Side-chain edits in a nanobody against ribosomal protein L29

The target is 50S ribosomal protein L29 from Yersiniaceae: MDIKYELVSMGNGVESLLLGNKATGFRIKHNRLMNRFEVSGAGKLKFVRRRAQANKAVVSLFERAVRAKK

The starting nanobody, numbered sequentially rather than by an antibody scheme, is: EVQLVESGGGLVQPGGSLRLSCAASGRTNSTVIMAWYRQAPGKGRELVAGIYWDGNTYYADSVKGRFTISRDNAKNTLYLQMNSLRPEDTAVYYCVAIAVRSSSAYATDGKLAKYWGQGTLVTVSS

The two are predicted to dock like this:
Amino acid sequence: MDIKYELVSMGNGVESLLLGNKATGFRIKHNRLMNRFEVSGAGKLKFVRRRAQANKAVVSLFERAVRAKK
Amino acid sequence: EVQLVESGGGLVQPGGSLRLSCAASGRTNSTVIMAWYRQAPGKGRELVAGIYWDGNTYYADSVKGRFTISRDNAKNTLYLQMNSLRPEDTAVYYCVAIAVRSSSAYATDGKLAKYWGQGTLVTVSS
Repeated sequence: MDIKYELVSMGNGVESLLLGNKATGFRIKHNRLMNRFEVSGAGKLKFVRRRAQANKAVVSLFERAVRAKK
Repeated sequence: EVQLVESGGGLVQPGGSLRLSCAASGRTNSTVIMAWYRQAPGKGRELVAGIYWDGNTYYADSVKGRFTISRDNAKNTLYLQMNSLRPEDTAVYYCVAIAVRSSSAYATDGKLAKYWGQGTLVTVSS
């Protein structure tokens, strides 16, 4: 197993963030109607317009959640 | 920066047991996974066992049921209990901490830092 972040499609425009083949509980939804990406997990919700912003945000939110629990 | 020091390696007969320890120090609050890797002579490094950020564990198929990973958070120490050892378990065993990179004013880019110990040799032979 290679330990890295991955985004895996869950269908219906939703991608789950995995680390080391384990779901983090954080996800990106591409809302094509609203032309935005919706990044969520651990009770947080953030909207961004671009894919690259969403990819960075989903990782950042997960990492902040991990640090907050420690 | 995370520092890792392994101990507990040695020579053991097939069917024997050994317990590896890994003392972690430094900035451990950014660690998301702690793991044991091993490297047999002439081969690449392979993941043996890991503990995720939520305490769940992972084992390679080759060690399931024989090896147990655990962690003592009060001592910042990772363990690998190795039972029913086989000659193919002979390797240098490395403790690894996988952390988000040190923060900067420009935020993380999602890259992971891997910190490695120096390794401890386990030899399983008659």

All structures and changes in binding described here come from computation, not experiment.

The first variant carries V100->L in the binder's CDR3, where valine rests against target E63. The edit is expected to help, and this variant becomes the parent sequence. Leucine keeps the E63 contact and also reaches target R67, probably because its extra carbon lets it cover more of that helix.

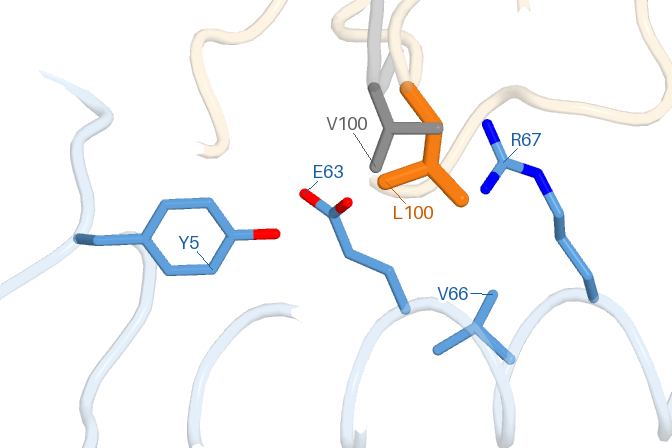
V100->L near target E63, V66 and R67, with the old side chain gray, the new one orange and target residues blue. Each close-up shows one of several predicted models, with close polar atoms joined by dashes; the discussion ignores those that don't recur across predictions.

The next variant pairs W53->L in CDR2 with T108->E in CDR3. W53 lies against target L19, K22, T24 and F62, while T108 only grazes target K56. The pair is expected to hurt greatly, and no reliable binding pose emerges. Leucine plausibly cannot fill the space of the broad indole ring, although the glutamate may also contribute.

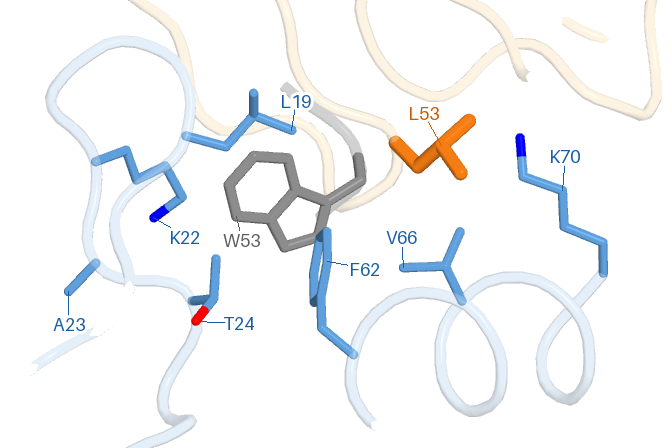
W53->L overlaid on the parent's pose, among target L19, K22, T24 and F62.

Y58->R and L112->N replace a CDR2 tyrosine touching target M1 and a CDR3 leucine touching target Y5. Together they are expected to hurt. Both new residues keep those partners, and binder N56 gains a hydrogen bond to target K22, but the more polar side chains may pack less favorably.

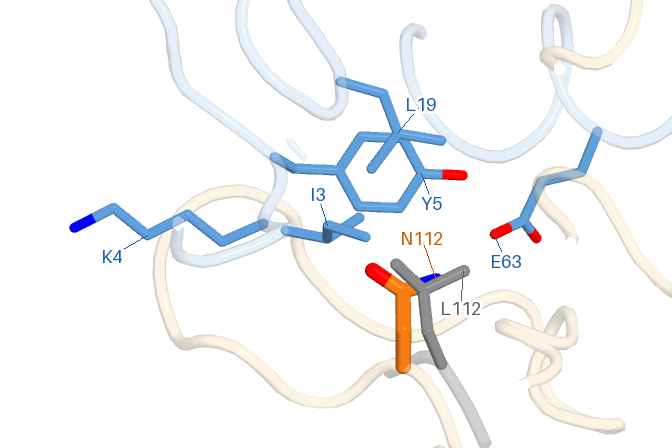
L112->N beside target I3, Y5 and L19.

D54->Y changes the CDR2 aspartate that forms a salt bridge with target K22. This single edit is expected to hurt badly, leaving the nanobody without a dependable placement. Tyrosine is neutral and much larger, so lost charge pairing is a likely cause, perhaps compounded by crowding.

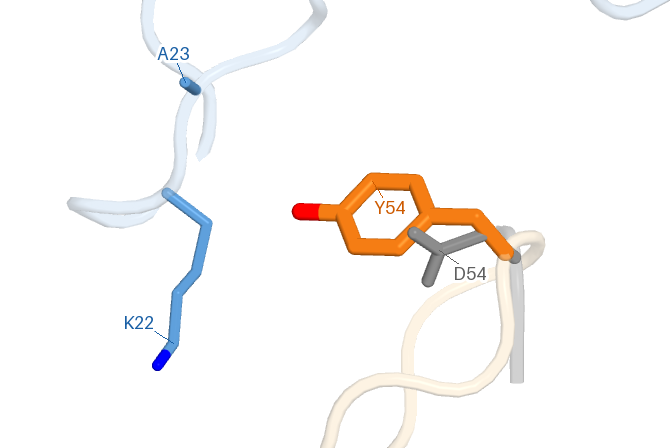
D54->Y beside target K22 and A23.

T31->D and N56->D add an aspartate each to CDR1 and CDR2. T31 makes a backbone hydrogen bond to target K70, and N56 brushes target K22. The edits are expected to hurt severely, and the pose becomes uncertain. Acids near lysines might seem complementary, and the contacts do not explain the loss.

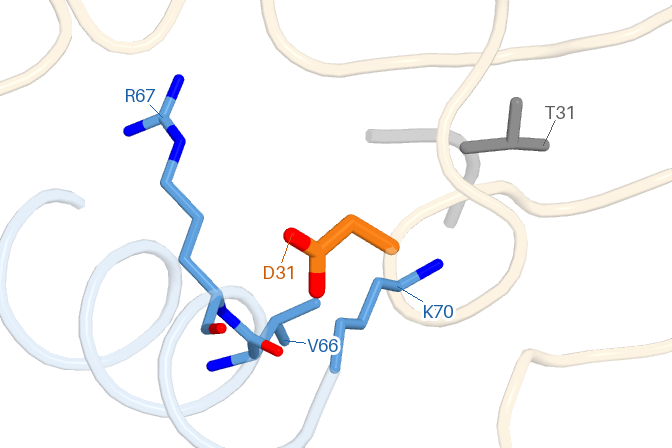
T31->D overlaid on the parent's pose, near target V66, R67 and K70.

D54->R and L112->Y alter the binder's partners for target K22 and Y5, respectively. This variant is expected to hurt binding greatly and yields no convincing complex. Arginine would face a like charge where aspartate forms a salt bridge, though its effect cannot be separated from the tyrosine's.

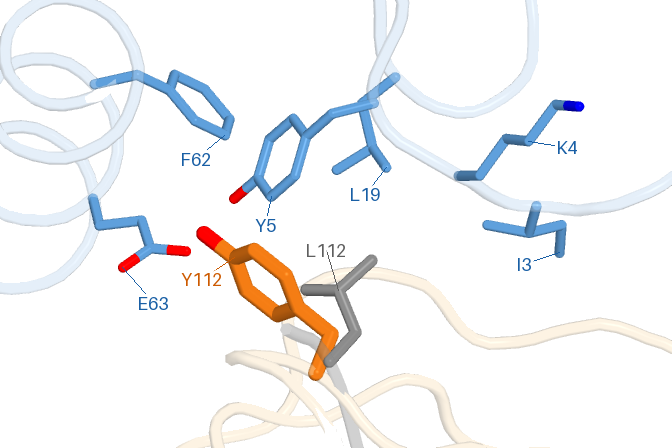
L112->Y overlaid on the parent's pose, near target I3, Y5 and L19.

Y58->W enlarges the ring on target M1, and A113->P changes a CDR3 residue with no lasting target contact. The combination is expected to help, and both edits enter the parent sequence. Neither new residue steadily touches the target, but binder G110 and L112 gain backbone hydrogen bonds with target Y5 and I3, and binder K111 forms a salt bridge with target D2. Binder L47 loses target M1, and binder Y52 its hydrogen bond to target G20. Proline may stiffen CDR3 in a shape suited to backbone pairing, but either edit could be responsible.

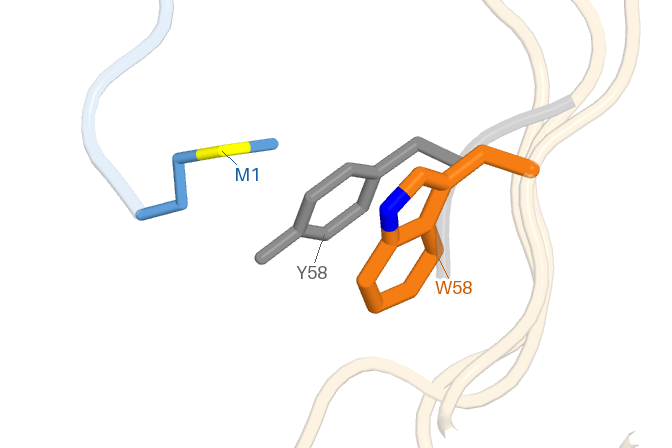
Y58->W with target M1.

I98->D and L112->W both lie in CDR3. I98 packs against target I3, while L112 bonds to the I3 backbone and touches target Y5 and L19. These edits are expected to help greatly, and both are carried forward. The pose shifts: W112 lies against target D2 and K4, and D98 only skims I3. Binder V32 gains target F62 and E63, binder I33 gains target M1, and binder L100 leaves the helix. The benefit may come from reseating the whole interface, with the indole covering the target's N-terminal loop.

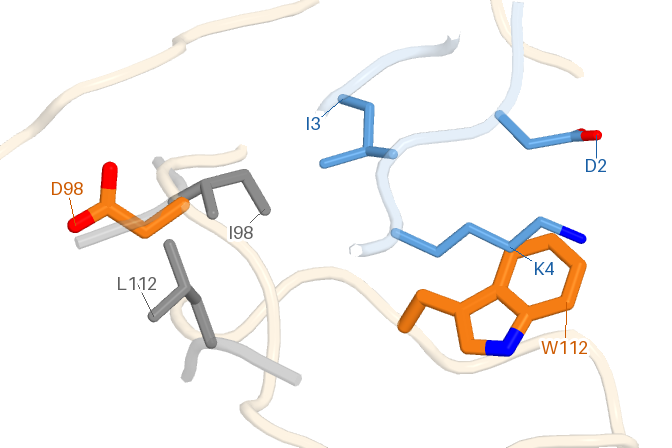
L112->W and I98->D near target D2, I3 and K4, with the old binder overlaid on the new pose.

N29->S changes a CDR1 residue at the fringe of target R67 and K70, and P113->A removes the proline, now lightly touching target I3. The pair is expected to hurt sharply, with no trustworthy pose. Such faint contacts explain little, so altered loop shape is a possible cause.

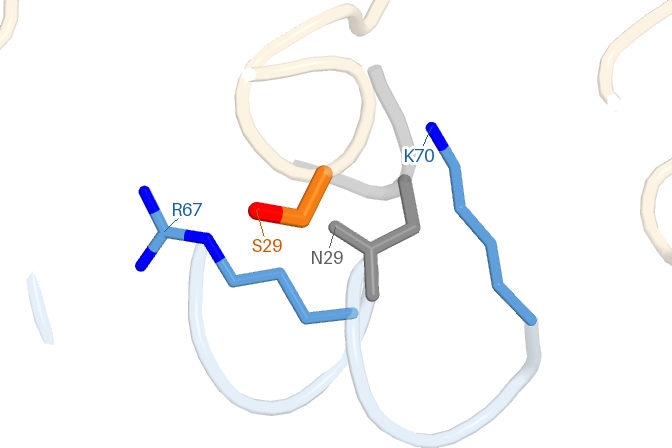
N29->S near target R67 and K70.

W58->L shrinks a side chain that now rests on target M1, while D98->W enlarges the one skimming target I3. This exchange is expected to hurt greatly. Both new residues touch M1, W98 also meets I3, and the pose shifts, separating binder V32, I33 and Y52 from target E63, L19 and G20, respectively. Local packing seems to come at the expense of the wider fit.

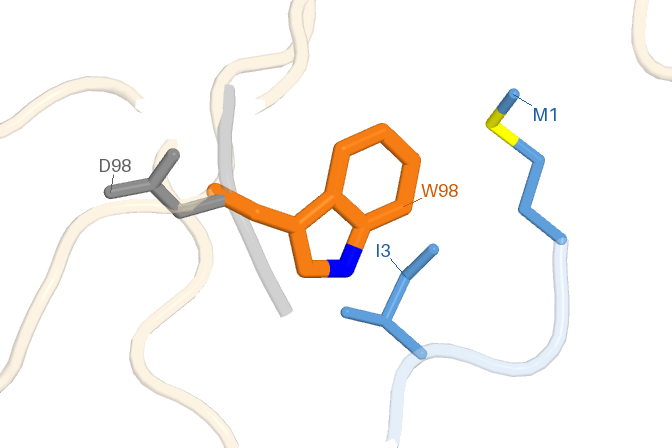
D98->W near target M1 and I3, with the old binder overlaid on the new pose.

N29->F places a ring at the edge of target R67 and K70, and W112->L removes the ring lying on target D2 and K4. The edits are expected to hurt badly, and the binder's placement is unresolved. Lost indole packing, a disturbed CDR1 or both could account for this.

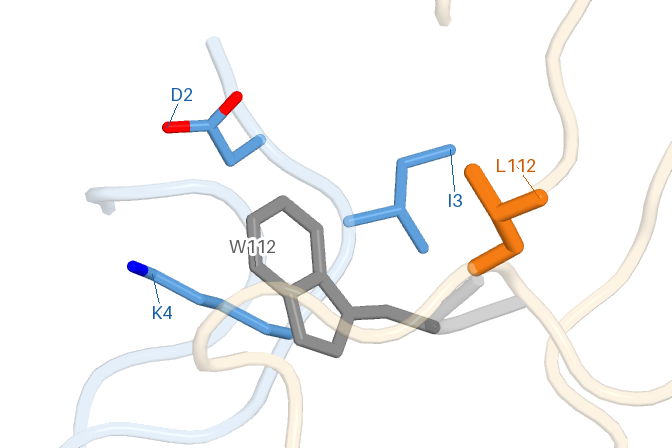
W112->L overlaid on the parent's pose, beside target D2, I3 and K4.

Another variant combines Y52->S with W112->N. In CDR2, Y52 touches target M1, G20 and K22 and again hydrogen-bonds to the G20 backbone, while W112 covers target D2 and K4. This is expected to hurt severely, and no clear pose results. Small polar side chains probably cannot replace the surface of these rings.

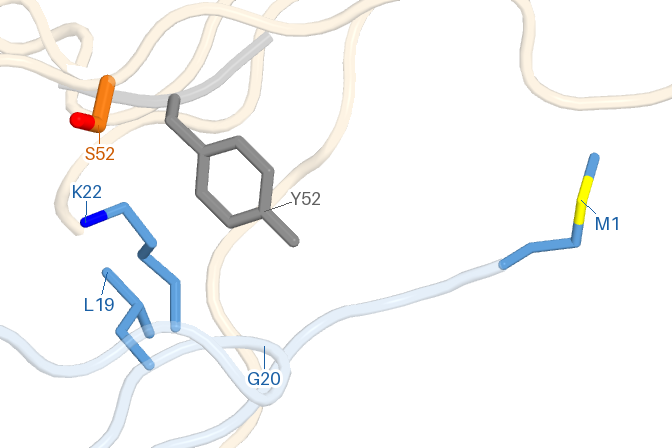
Y52->S among target M1, L19, G20 and K22.

Y52->N alters the same tyrosine, alongside A99->F in CDR3, where alanine sits against target I3, K4 and Y5. Together they are expected to hurt greatly, giving no reliable complex. Asparagine may fall short of target G20, and phenylalanine may be too large for a space that suits a methyl group.

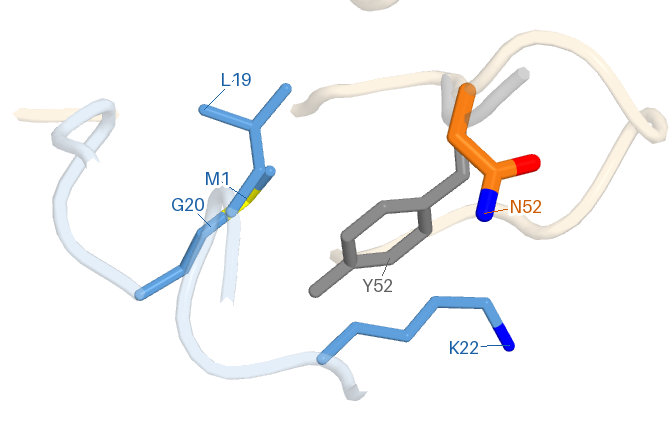
Y52->N overlaid on the parent's pose, near target M1, G20 and K22.

W58->R and D98->L put a charge at the contact with target M1 and remove one beside target I3. The variant is expected to hurt binding heavily. R58 touches M1 and L98 packs against I3, but the pose moves: binder L100 regains target E63 and R67, while binder V32 loses target F62 and E63. This partial return to the earlier arrangement may underlie the loss.

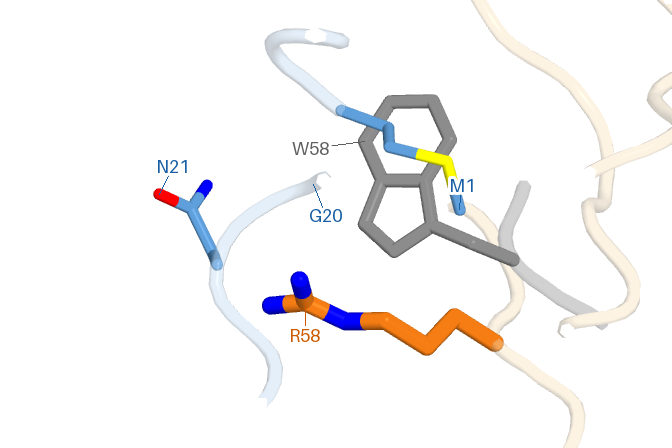
W58->R near target M1, G20 and N21.

Y106->D and P113->A change CDR3, where Y106 has no persistent target partner and P113 grazes target I3. They are expected to hurt greatly, and the pose is left in doubt. Both variants that remove the proline fare poorly, which suggests a structural role, although neither isolates it.

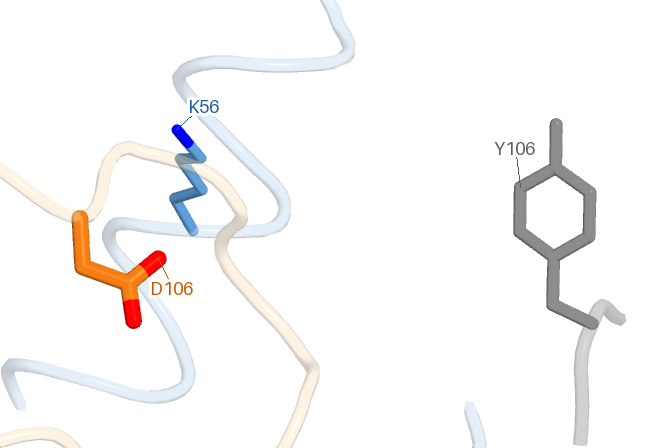
Y106->D overlaid on the parent's pose, with target K56.

W58->K alone replaces the indole on target M1 with a flexible, charged chain. The edit is expected to hurt badly. Lysine finds no steady partner, and the pose shifts, pulling binder V32, W53 and A99 off target E63, A23 and I3, respectively. A ring here appears to support the orientation of the whole binder.

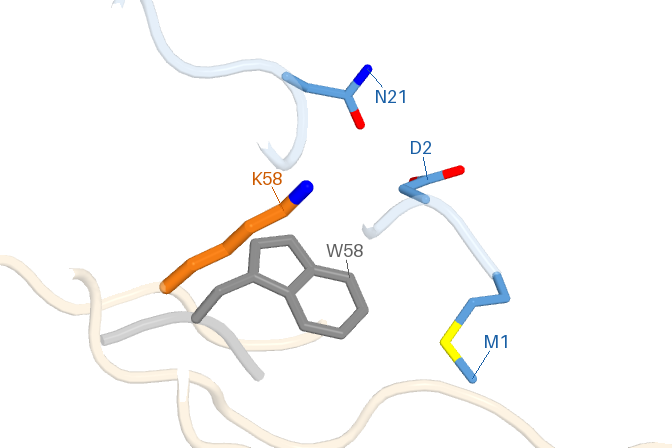
W58->K near target M1, D2 and N21.

W58->F and W112->L reduce the side chains on target M1 and on target D2 and K4. The pair is expected to hurt. F58 makes no lasting contact, while L112 recovers its backbone bond with target I3 and its packing against target L19. These apparently do not make up for the missing indoles.

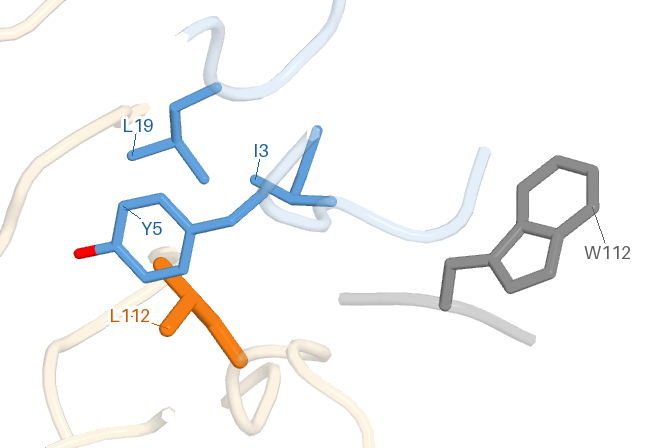
W112->L near target I3, Y5 and L19, with the old binder overlaid on the new pose.

R27->E reverses a CDR1 charge close to target R67, and W58->F trims the ring on target M1. Binding is expected to stay about the same, so the parent sequence is retained. E27 has no steady partner, and F58 touches target M1 and I3. Phenylalanine seems tolerable, pointing to W112->L as the preceding variant's liability, though relief of charge repulsion could mask a cost here.

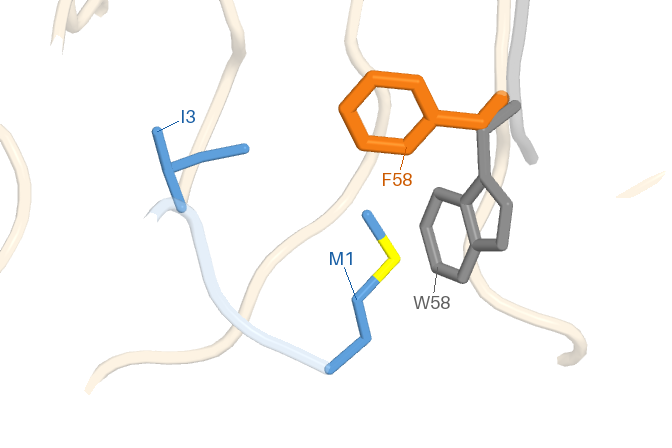
W58->F beside target M1 and I3.

N29->M in CDR1 and S103->Y in CDR3 enlarge peripheral residues, the first brushing target R67 and K70 and the second target N55. The edits are expected to hurt greatly, with no dependable pose. The contacts offer no clear reason, although every variant that replaces N29 fares this way, hinting at a role in loop shape.

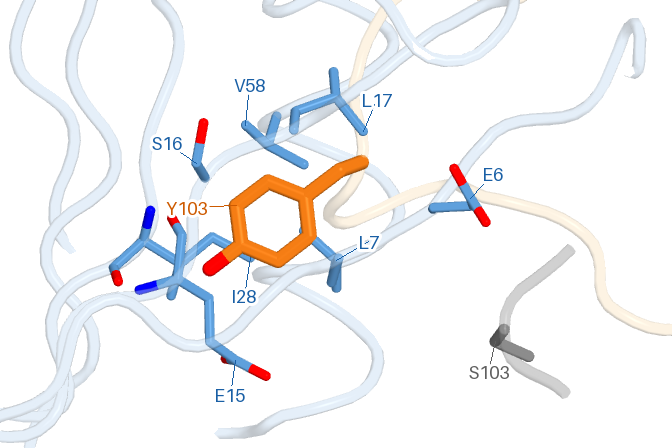
S103->Y overlaid on the parent's pose, near target E6, L7, E15 and L17.

The best design overall carries Y58->W, I98->D, V100->L, L112->W and A113->P, and is predicted to bind far better than the start: EVQLVESGGGLVQPGGSLRLSCAASGRTNSTVIMAWYRQAPGKGRELVAGIYWDGNTWYADSVKGRFTISRDNAKNTLYLQMNSLRPEDTAVYYCVADALRSSSAYATDGKWPKYWGQGTLVTVSS

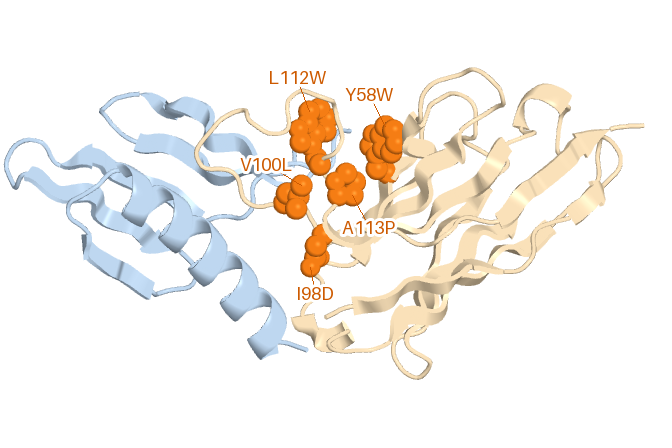
The final complex, with the target pale blue, the binder pale orange and side chains that differ from the start as orange spheres.

Against this target, the predictions favor aromatic side chains on the loops and compact hydrophobic ones nearby. Binder Y52 and W53 cover the region from target L19 to T24, with an acid at binder position 54 pairing with target K22. The target's N-terminal residues are best met by an aromatic ring at binder position 58, tryptophan at 112 and, probably, a small residue at 99, supported by binder I33 and L47. Along the helix, binder V32 packs against target F62, E63 and V66, and binder R101 forms a salt bridge with E63.

The predictions also favor keeping binder N29, D98 and P113 despite their faint contacts, although the evidence comes only from paired edits. They disfavor removing the acid at 54, placing a positive charge at 58, and trading the interface rings for smaller nonaromatic side chains. Extra hydrophobic bulk at 98 also appears best avoided, since closer contact with target I3 there accompanies a less favorable overall pose.